# Designing a minibinder for an NYN domain-containing protein

The target was an NYN domain-containing protein from the Patescibacteria group.

Target sequence: MEGRALLLRPGRIRTGNPKLSPLGIKIMDLPEFILKNLEIDKEKYGRIFSFVDFGNVNYWYEKDKRDWDDNLLGENQKLTIDVEKLAHFLNLFSEQRRFYYGWHMRIKSSWHIVIWAEKNGFIKITKPIQFIKHYLEGIKFDDFKGKSIKEDVNGRFIEIPKSNFDVEISVDAIRLINKYDTFCLLSGDSDFARLAEFINRQGKKIIIIASGQVFHTLKDTADLYINAQKIKVQIAQIKETSPR

Starting binder sequence: MRRRRRIIELFLEMIAIIDKVRSGNELTEEDAEEFLELRKILRKNPSGKKIVRRLYRKMLRILERYNKRLRRRFR

Backbone model:
């Protein structure tokens, strides 16, 4: 029990290489353990630039009923992305972290999130949020509980905010292509499949991190595909939804 | 029956690695690789998936405490 003897000898200072024990045995620290679990090998992937399609990422855990320890959430609780935790997670392996999210002046959370992301070391790319009408076709009320139903001359509808950063991400990924060895995309949007394929043909590695049902066209472009459920513990937070 | 004993042995090995690190030993690369390989195997079993997730989380907490101690020494 060599380790027990070391703990019982006060005054010994461990100052050597953090990857080695005092006996010369290789050790693994917290960042290495997290990356090993995700198969993110920094030697294989080199300089990694991470592009966060936050309109997609923000809703990864919205329908989850359990937290990262598999405990049931309360009726007034939901999982959201903690942007500070997301930044710290991506900082384990990314040389650059880019945050793509729309904002609207009347939606305080939207511009507050963008400011918070920049404060946490993201390069922010923003534009105004678009609201798209979705007309109802005899759909039951229970399918839209918690959403405002509105009406115009064409019928009943809901408004769904849309953030589409396909162009912005694509332009940035291509203009920066000589600055990275790996394109890391946080999005399950299959519209990125052609971009990822092109970048791969330029000799770059592809990492895709996404939630839920991801079409094979995007998933098949990846040298490494990470299911967002594997990183819930790293980036999620429990948000109370009770207003009072 | 015999397959269930094998699964139980794999869980016990994960716990043994946790206990080694909790007792003050550093996490070796060999033990980390074994722990993560066991996690990978065992999470495919529906009855063990919750336990594996909790064991992984416990290891993270232990390593977080170690990281906090290192930061205090290098103020």
């Amino acid at each position: 029990m060599e380790g027990r003897a070391l703990l019982l000898r006060p005054g010994r200072i461990r100052t050597g290489n953090p990857k080695l024990s005092p006996l010369g045995i290789k050790i693994m620290d917290l960042p290495e353990f997290i990356l090993k679990n995700l198969e993110i090998d920094k030697e294989k992937y080199g300089r990694i630039f991470s592009f966060v399609d936050f309109g997609n990422v923000n809703y990864w855990y919205e329908k989850d009923k359990r937290d990262w320890d598999d405990n049931l959430l309360g009726e007034n609780q939901k999982l959201t992305i903690d942007v500070e935790k997301l930044a710290h997670f991506l900082n384990l392996f990314s040389e650059q972290r880019r945050f793509y999210y729309g904002w609207h002046m009347r939606i305080k959370s939207s511009w507050h999130i963008v400011i918070w992301a920049e404060k946490n070391g993201f390069i922010k790319i923003t534009k105004p949020i678009q609201f798209i009408k979705h007309y109802l076709e005899g759909i039951k009320f229970d399918d839209f509980k918690g959403k405002s139903i509105k009406e115009d001359v064409n019928g009943r509808f809901i408004e769904i905010p849309k953030s589409n950063f396909d162009v912005e991400i694509s332009v940035d990924a291509i203009r920066l292509i000589n600055k990275y060895d790996t394109f890391c995309l946080l999005s399950g949007d299959s519209d990125f499949a052609r971009l990822a394929e092109f970048i791969n043909r330029q000799g770059k590695k592809i990492i895709i991190i996404a939630s839920g049902q991801v079409f094979h066209t995007l998933k098949d472009t990846a040298d490494l595909y990470i299911n967002a459920q594997k990183i819930k513990v790293q980036i999620a937070q429990i948000k109370e939804t009770s207003p009072r | 029956m015999r397959r269930r004993r094998r699964i139980i042995e794999l869980f016990l090995e994960m716990i043994a690695i946790i206990d080694k690190v909790r007792s003050g030993n550093e996490l070796t690369e060999e033990d980390a690789e074994e722990f993560l390989e066991l996690r990978k195997i065992l999470r495919k079993n529906p009855s063990g998936k919750k336990i594996v997730r909790r064991l992984y989380r416990k290891m993270l907490r232990i390593l977080e405490r170690y990281n906090k101690r290192l930061r205090r020494r290098f103020r």

Every structure and outcome here was computed, and none comes from a binding measurement.

## The binder's loop and helix 3

The first step, E26D/L60M, weakened predicted binding. In the binder's loop, the shorter aspartate stayed against target I27 but lost the glutamate's salt bridge to target R14. On helix 3, methionine kept the leucine's contacts with target F33 and V233 and also reached L30 and I34. That broader contact did not carry the pair, and the starting sequence remained the working design.

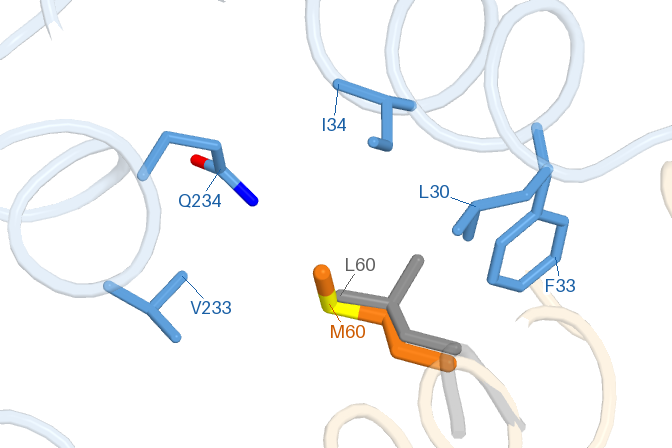
L60M near target L30, F33, I34 and V233, with the old side chain overlaid in gray, the new one in orange and target residues in blue. Dashes in these pictures mark polar contacts in a single prediction; a bond that most other predictions lack is treated as absent in the text.

G24D/R65M gave a better predicted binder and became the working design. Neither position, on helices 1 and 3 respectively, had a steady target contact before or after. Both substitutions made this highly basic binder less positive, which may have helped, but the contacts did not explain the gain.

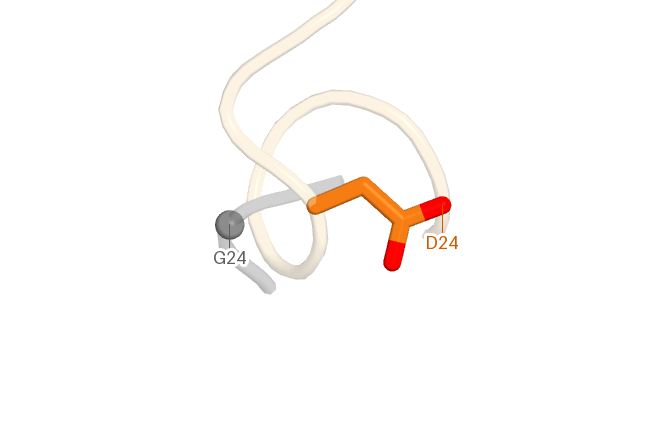
G24D with the old binder overlaid and no target residue close enough to draw.

## Around the start of helix 2

With E29S/K58E, predicted binding was essentially unchanged, and neither substitution was kept. The pose shifted and serine lost the glutamate's contact with target M28, but the backbone hydrogen bond to target K26 survived. Such a bond needs no particular side chain, which probably explains the tolerance. Binder position 58 made no steady contact either way.

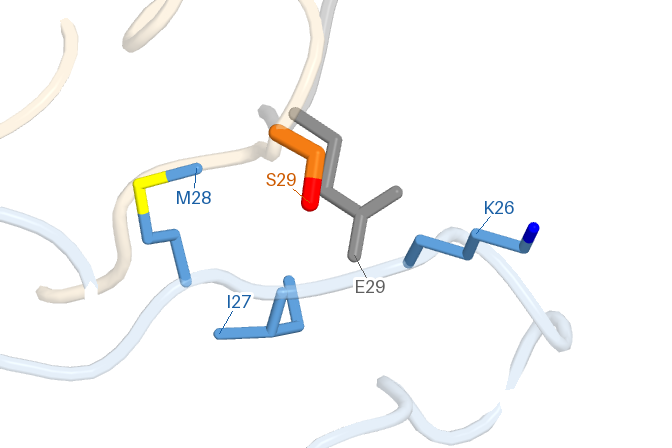
E29S beside target K26, I27 and M28.

I15A/K50R also left predicted binding about where it was, and was set aside. Binder position 15 had no steady contact. On helix 3, arginine added a salt bridge to target D70 but, like the lysine, sat near the positive target R66. Binder E29 also lost its contact with target M28.

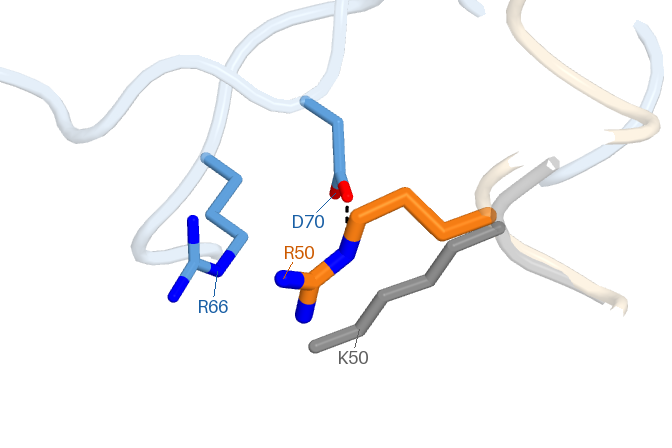
K50R with target R66 and D70.

The next step, T28P/E29S, produced a much poorer predicted binder. Binder T28 had rested against target I25, and E29 had been hydrogen-bonded to target K26. In the shifted pose, neither position held a steady contact. Since E29S had been tolerated earlier, the likelier cause was proline, which restricts the backbone and may have distorted the loop.

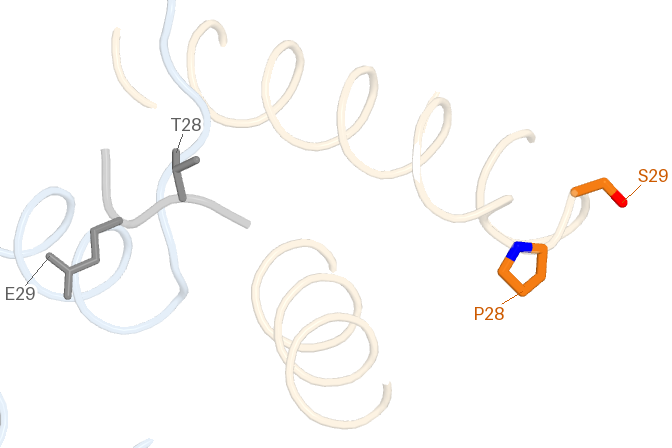
T28P/E29S with the old binder overlaid and no target residue close enough to draw.

Predicted binding was weaker with E29G/F74W. Glycine kept the backbone hydrogen bond to target K26 but lost the packing against K26 and M28, whereas serine had retained the K26 packing. Glycine's flexibility may also have loosened helix 2. Binder position 74 made no steady contact, though the tryptophan could not be ruled out as a cause.

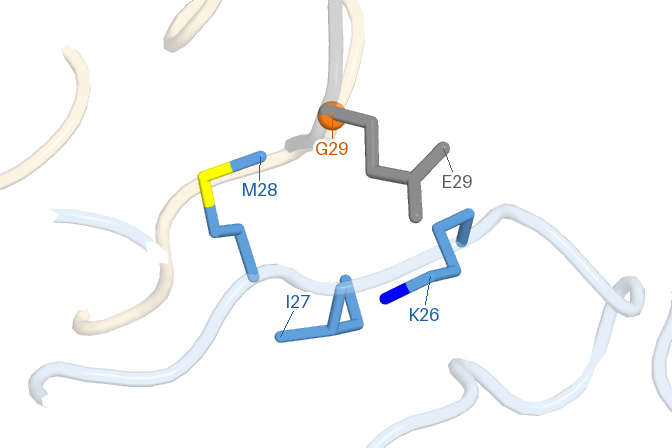
E29G next to target K26, I27 and M28.

L27R/E29L made predicted binding far weaker. Binder L27 had lain against target F33 and formed a backbone hydrogen bond with target M28, alongside the bond from E29 to target K26. The variant could not be placed reliably, so its contacts were unknown. Putting a charge where leucine had met an aromatic ring was a plausible cause.

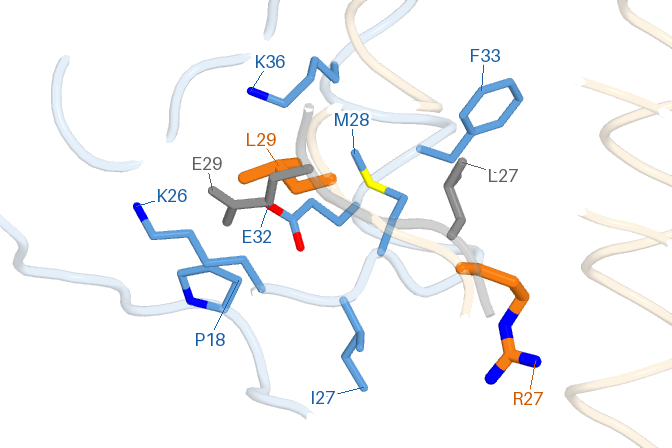
L27R/E29L with target K26, I27, M28, F33 and K36.

## Helices 2 and 3 facing target F33

E33D/Y56H was a much poorer predicted binder. On helix 2, aspartate preserved the salt bridge to target K36 but lost the packing against it. On helix 3, histidine still touched target F33 but gave up the tyrosine's contact and hydrogen bond with target N37, perhaps for lack of reach. The pose moved, and binder L60 came away from target V233.

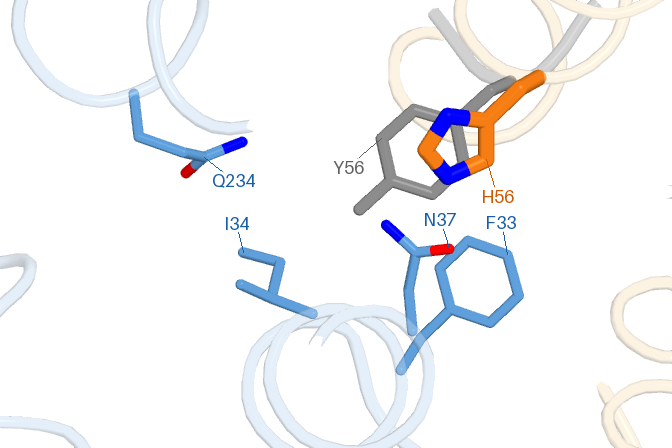
Y56H near target F33, I34 and N37.

Predicted binding fell sharply with M59E/L70Y, and no dependable pose emerged. Binder M59 had sat against target F33, while L70 had no steady contact. A carboxylate would be costly to bury beside that ring, although the bulkier tyrosine could also have contributed.

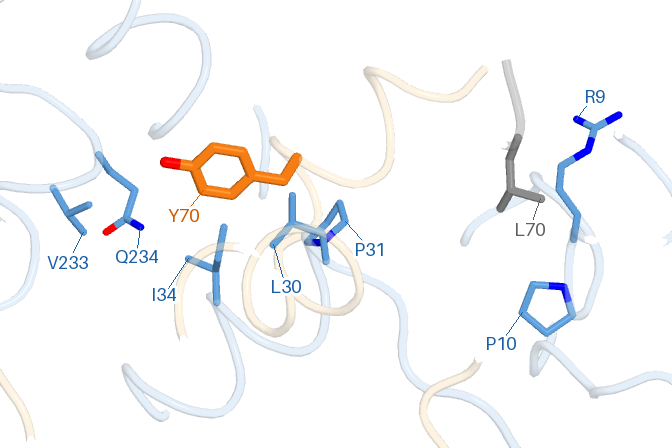
L70Y laid onto the earlier design's pose, near target R9, P10, L30 and P31.

R57A/F74Y made little difference to predicted binding and was not carried forward. Binder R57 had touched target W68, D69 and V233, with a salt bridge to D69. In a shifted pose, alanine only grazed them, and position 74 still had no steady contact. The arginine therefore seemed less important than its contacts suggested.

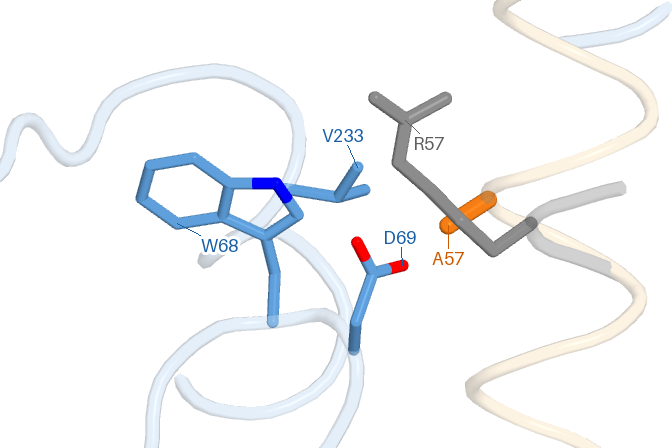
R57A opposite target W68, D69 and V233.

After F35H/E64M, predicted binding was far weaker, and the complex could not be modelled with confidence. F35, on helix 2, had leaned on target F33, whereas E64, on helix 3, had only brushed target L30. Replacing a hydrophobic ring with a smaller, polar one was the more obvious suspect, but the substitutions were not separated.

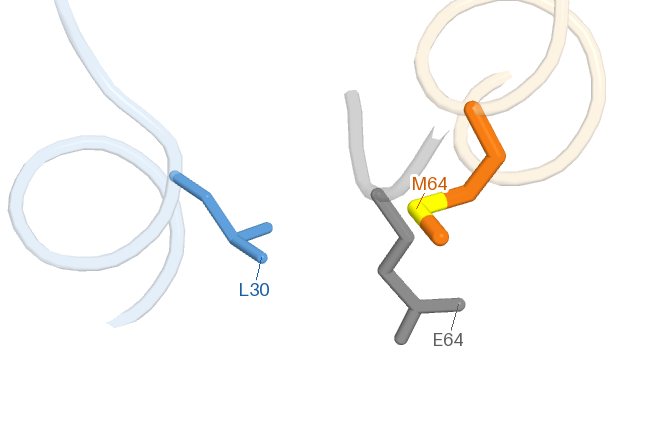
E64M laid onto the earlier design's pose beside target L30.

M59A/R72K likewise gave a much poorer predicted binder. Alanine still touched target F33, but the pose shifted, and binder position 72 had no steady contact before or after. Taken with M59E, this suggested that position 59 needed both bulk and nonpolar character.

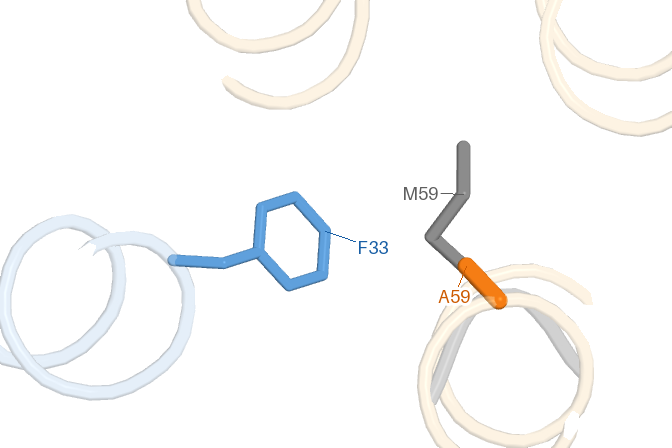
M59A facing target F33.

L36M/F74E weakened predicted binding. On helix 2, leucine had touched target F33, K36 and N37, and methionine kept only the latter two. As the pose shifted, binder Y56 lost its hydrogen bond to target N37 and binder K40 its salt bridge to target E39. Position 74 again made no steady contact.

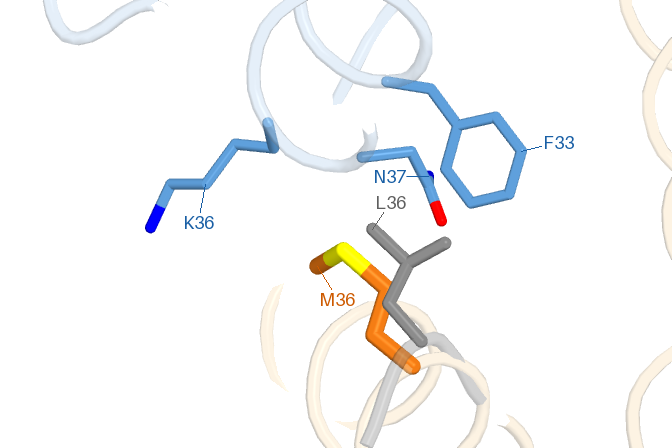
L36M with target F33, K36 and N37.

## The end of helix 3 and the loop

L70I/R72M was neither a better nor a poorer predicted binder, so the working design stood. The pose shifted, but neither position at this end of helix 3 had a steady target contact in either version, which fitted their tolerance of these substitutions.

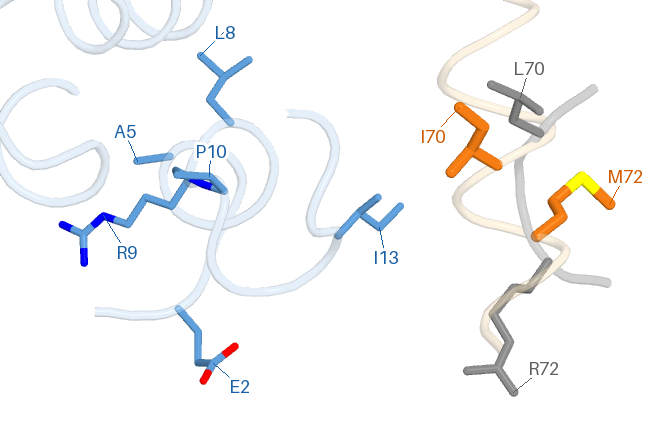
L70I/R72M near target A5, L8, R9 and P10.

E26Y/R54K strengthened predicted binding and became the new working design. By this step, binder E26 touched only target I27. In a shifted pose, tyrosine kept that contact and extended to target S21 and P22. Binder position 54 only skimmed target D69 as either residue. Aromatic rings pack well against proline, so the tyrosine was the likelier source of the gain.

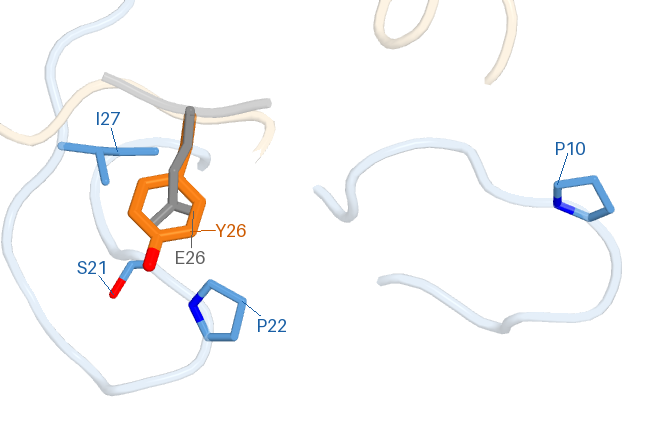
E26Y among target P10, S21, P22 and I27.

## The middle of helix 2

With E33Q/L36M, predicted binding became far weaker. The neutral glutamine lost the salt bridge to target K36. Methionine this time retained target F33, K36 and N37 and added M28, yet binder Y56 again lost its hydrogen bond to target N37, and binder K40 its salt bridge to target E39. The repetition suggested that leucine's branched shape helped hold those neighbouring contacts in place.

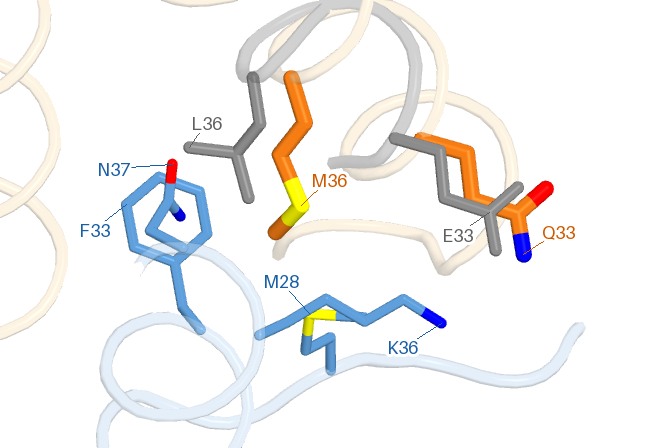
E33Q/L36M with target M28, F33, K36 and N37.

Y26H/L36S resulted in a much poorer predicted binder. Histidine kept target I27 but no longer reached S21 or P22. Serine hydrogen-bonded to target N37 but gave up the leucine's packing against F33, K36 and N37. Binder A32 also left target F33, and the hydrogen bond from binder Y56 to target N37 disappeared. The new polar contact apparently could not replace what was lost.

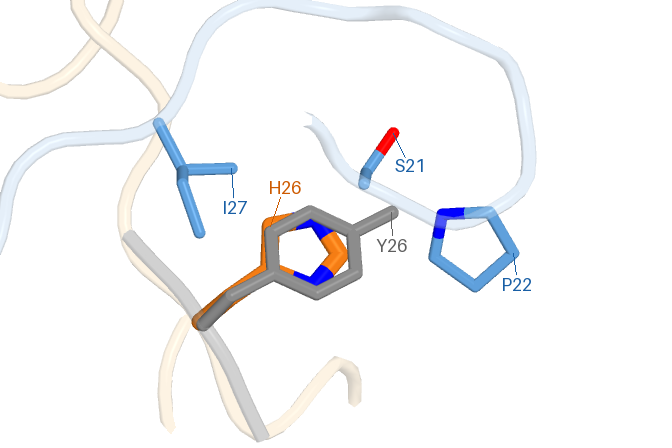
Y26H beside target S21, P22 and I27.

## What this target wants from a binder

The best design carried G24D/R65M and E26Y/R54K. It was a better predicted binder than the start, with a confidently modelled interface.

Final binder sequence: MRRRRRIIELFLEMIAIIDKVRSDNYLTEEDAEEFLELRKILRKNPSGKKIVRKLYRKMLRILEMYNKRLRRRFR

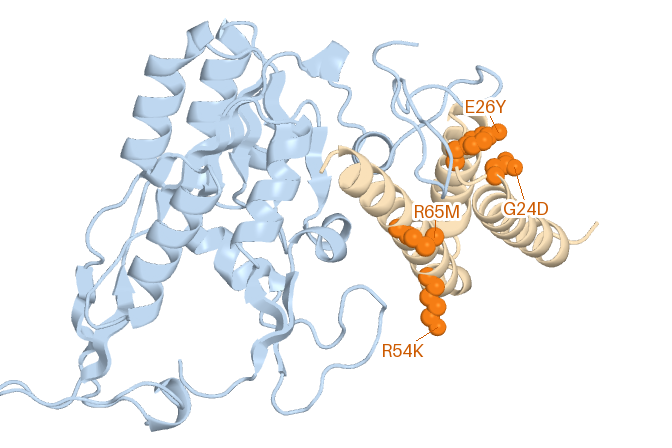
The final complex, with the target in pale blue, the binder in pale orange and side chains that differ from the start as orange spheres.

Because substitutions came in pairs, the preferences at single positions remain inferences. Above all, the predictions favored a hydrophobic enclosure for target F33, formed by binder L27, A32, F35, L36, Y56, M59, L60 and L63. Leucine suited position 36, and a sizeable nonpolar side chain suited 59. Around that core, they favored tyrosine at 56 to hydrogen-bond with target N37, glutamate at 33 to pair with target K36, and tyrosine at 26 to cover target S21, P22 and I27.

The predictions also favored preserving the backbone hydrogen bonds from binder positions 27 and 29 to target M28 and K26, while contacts near target D69 and D70 appeared more negotiable. The changes they argued against were proline at binder position 28, possibly glycine at 29, and charged, polar or undersized replacements around target F33.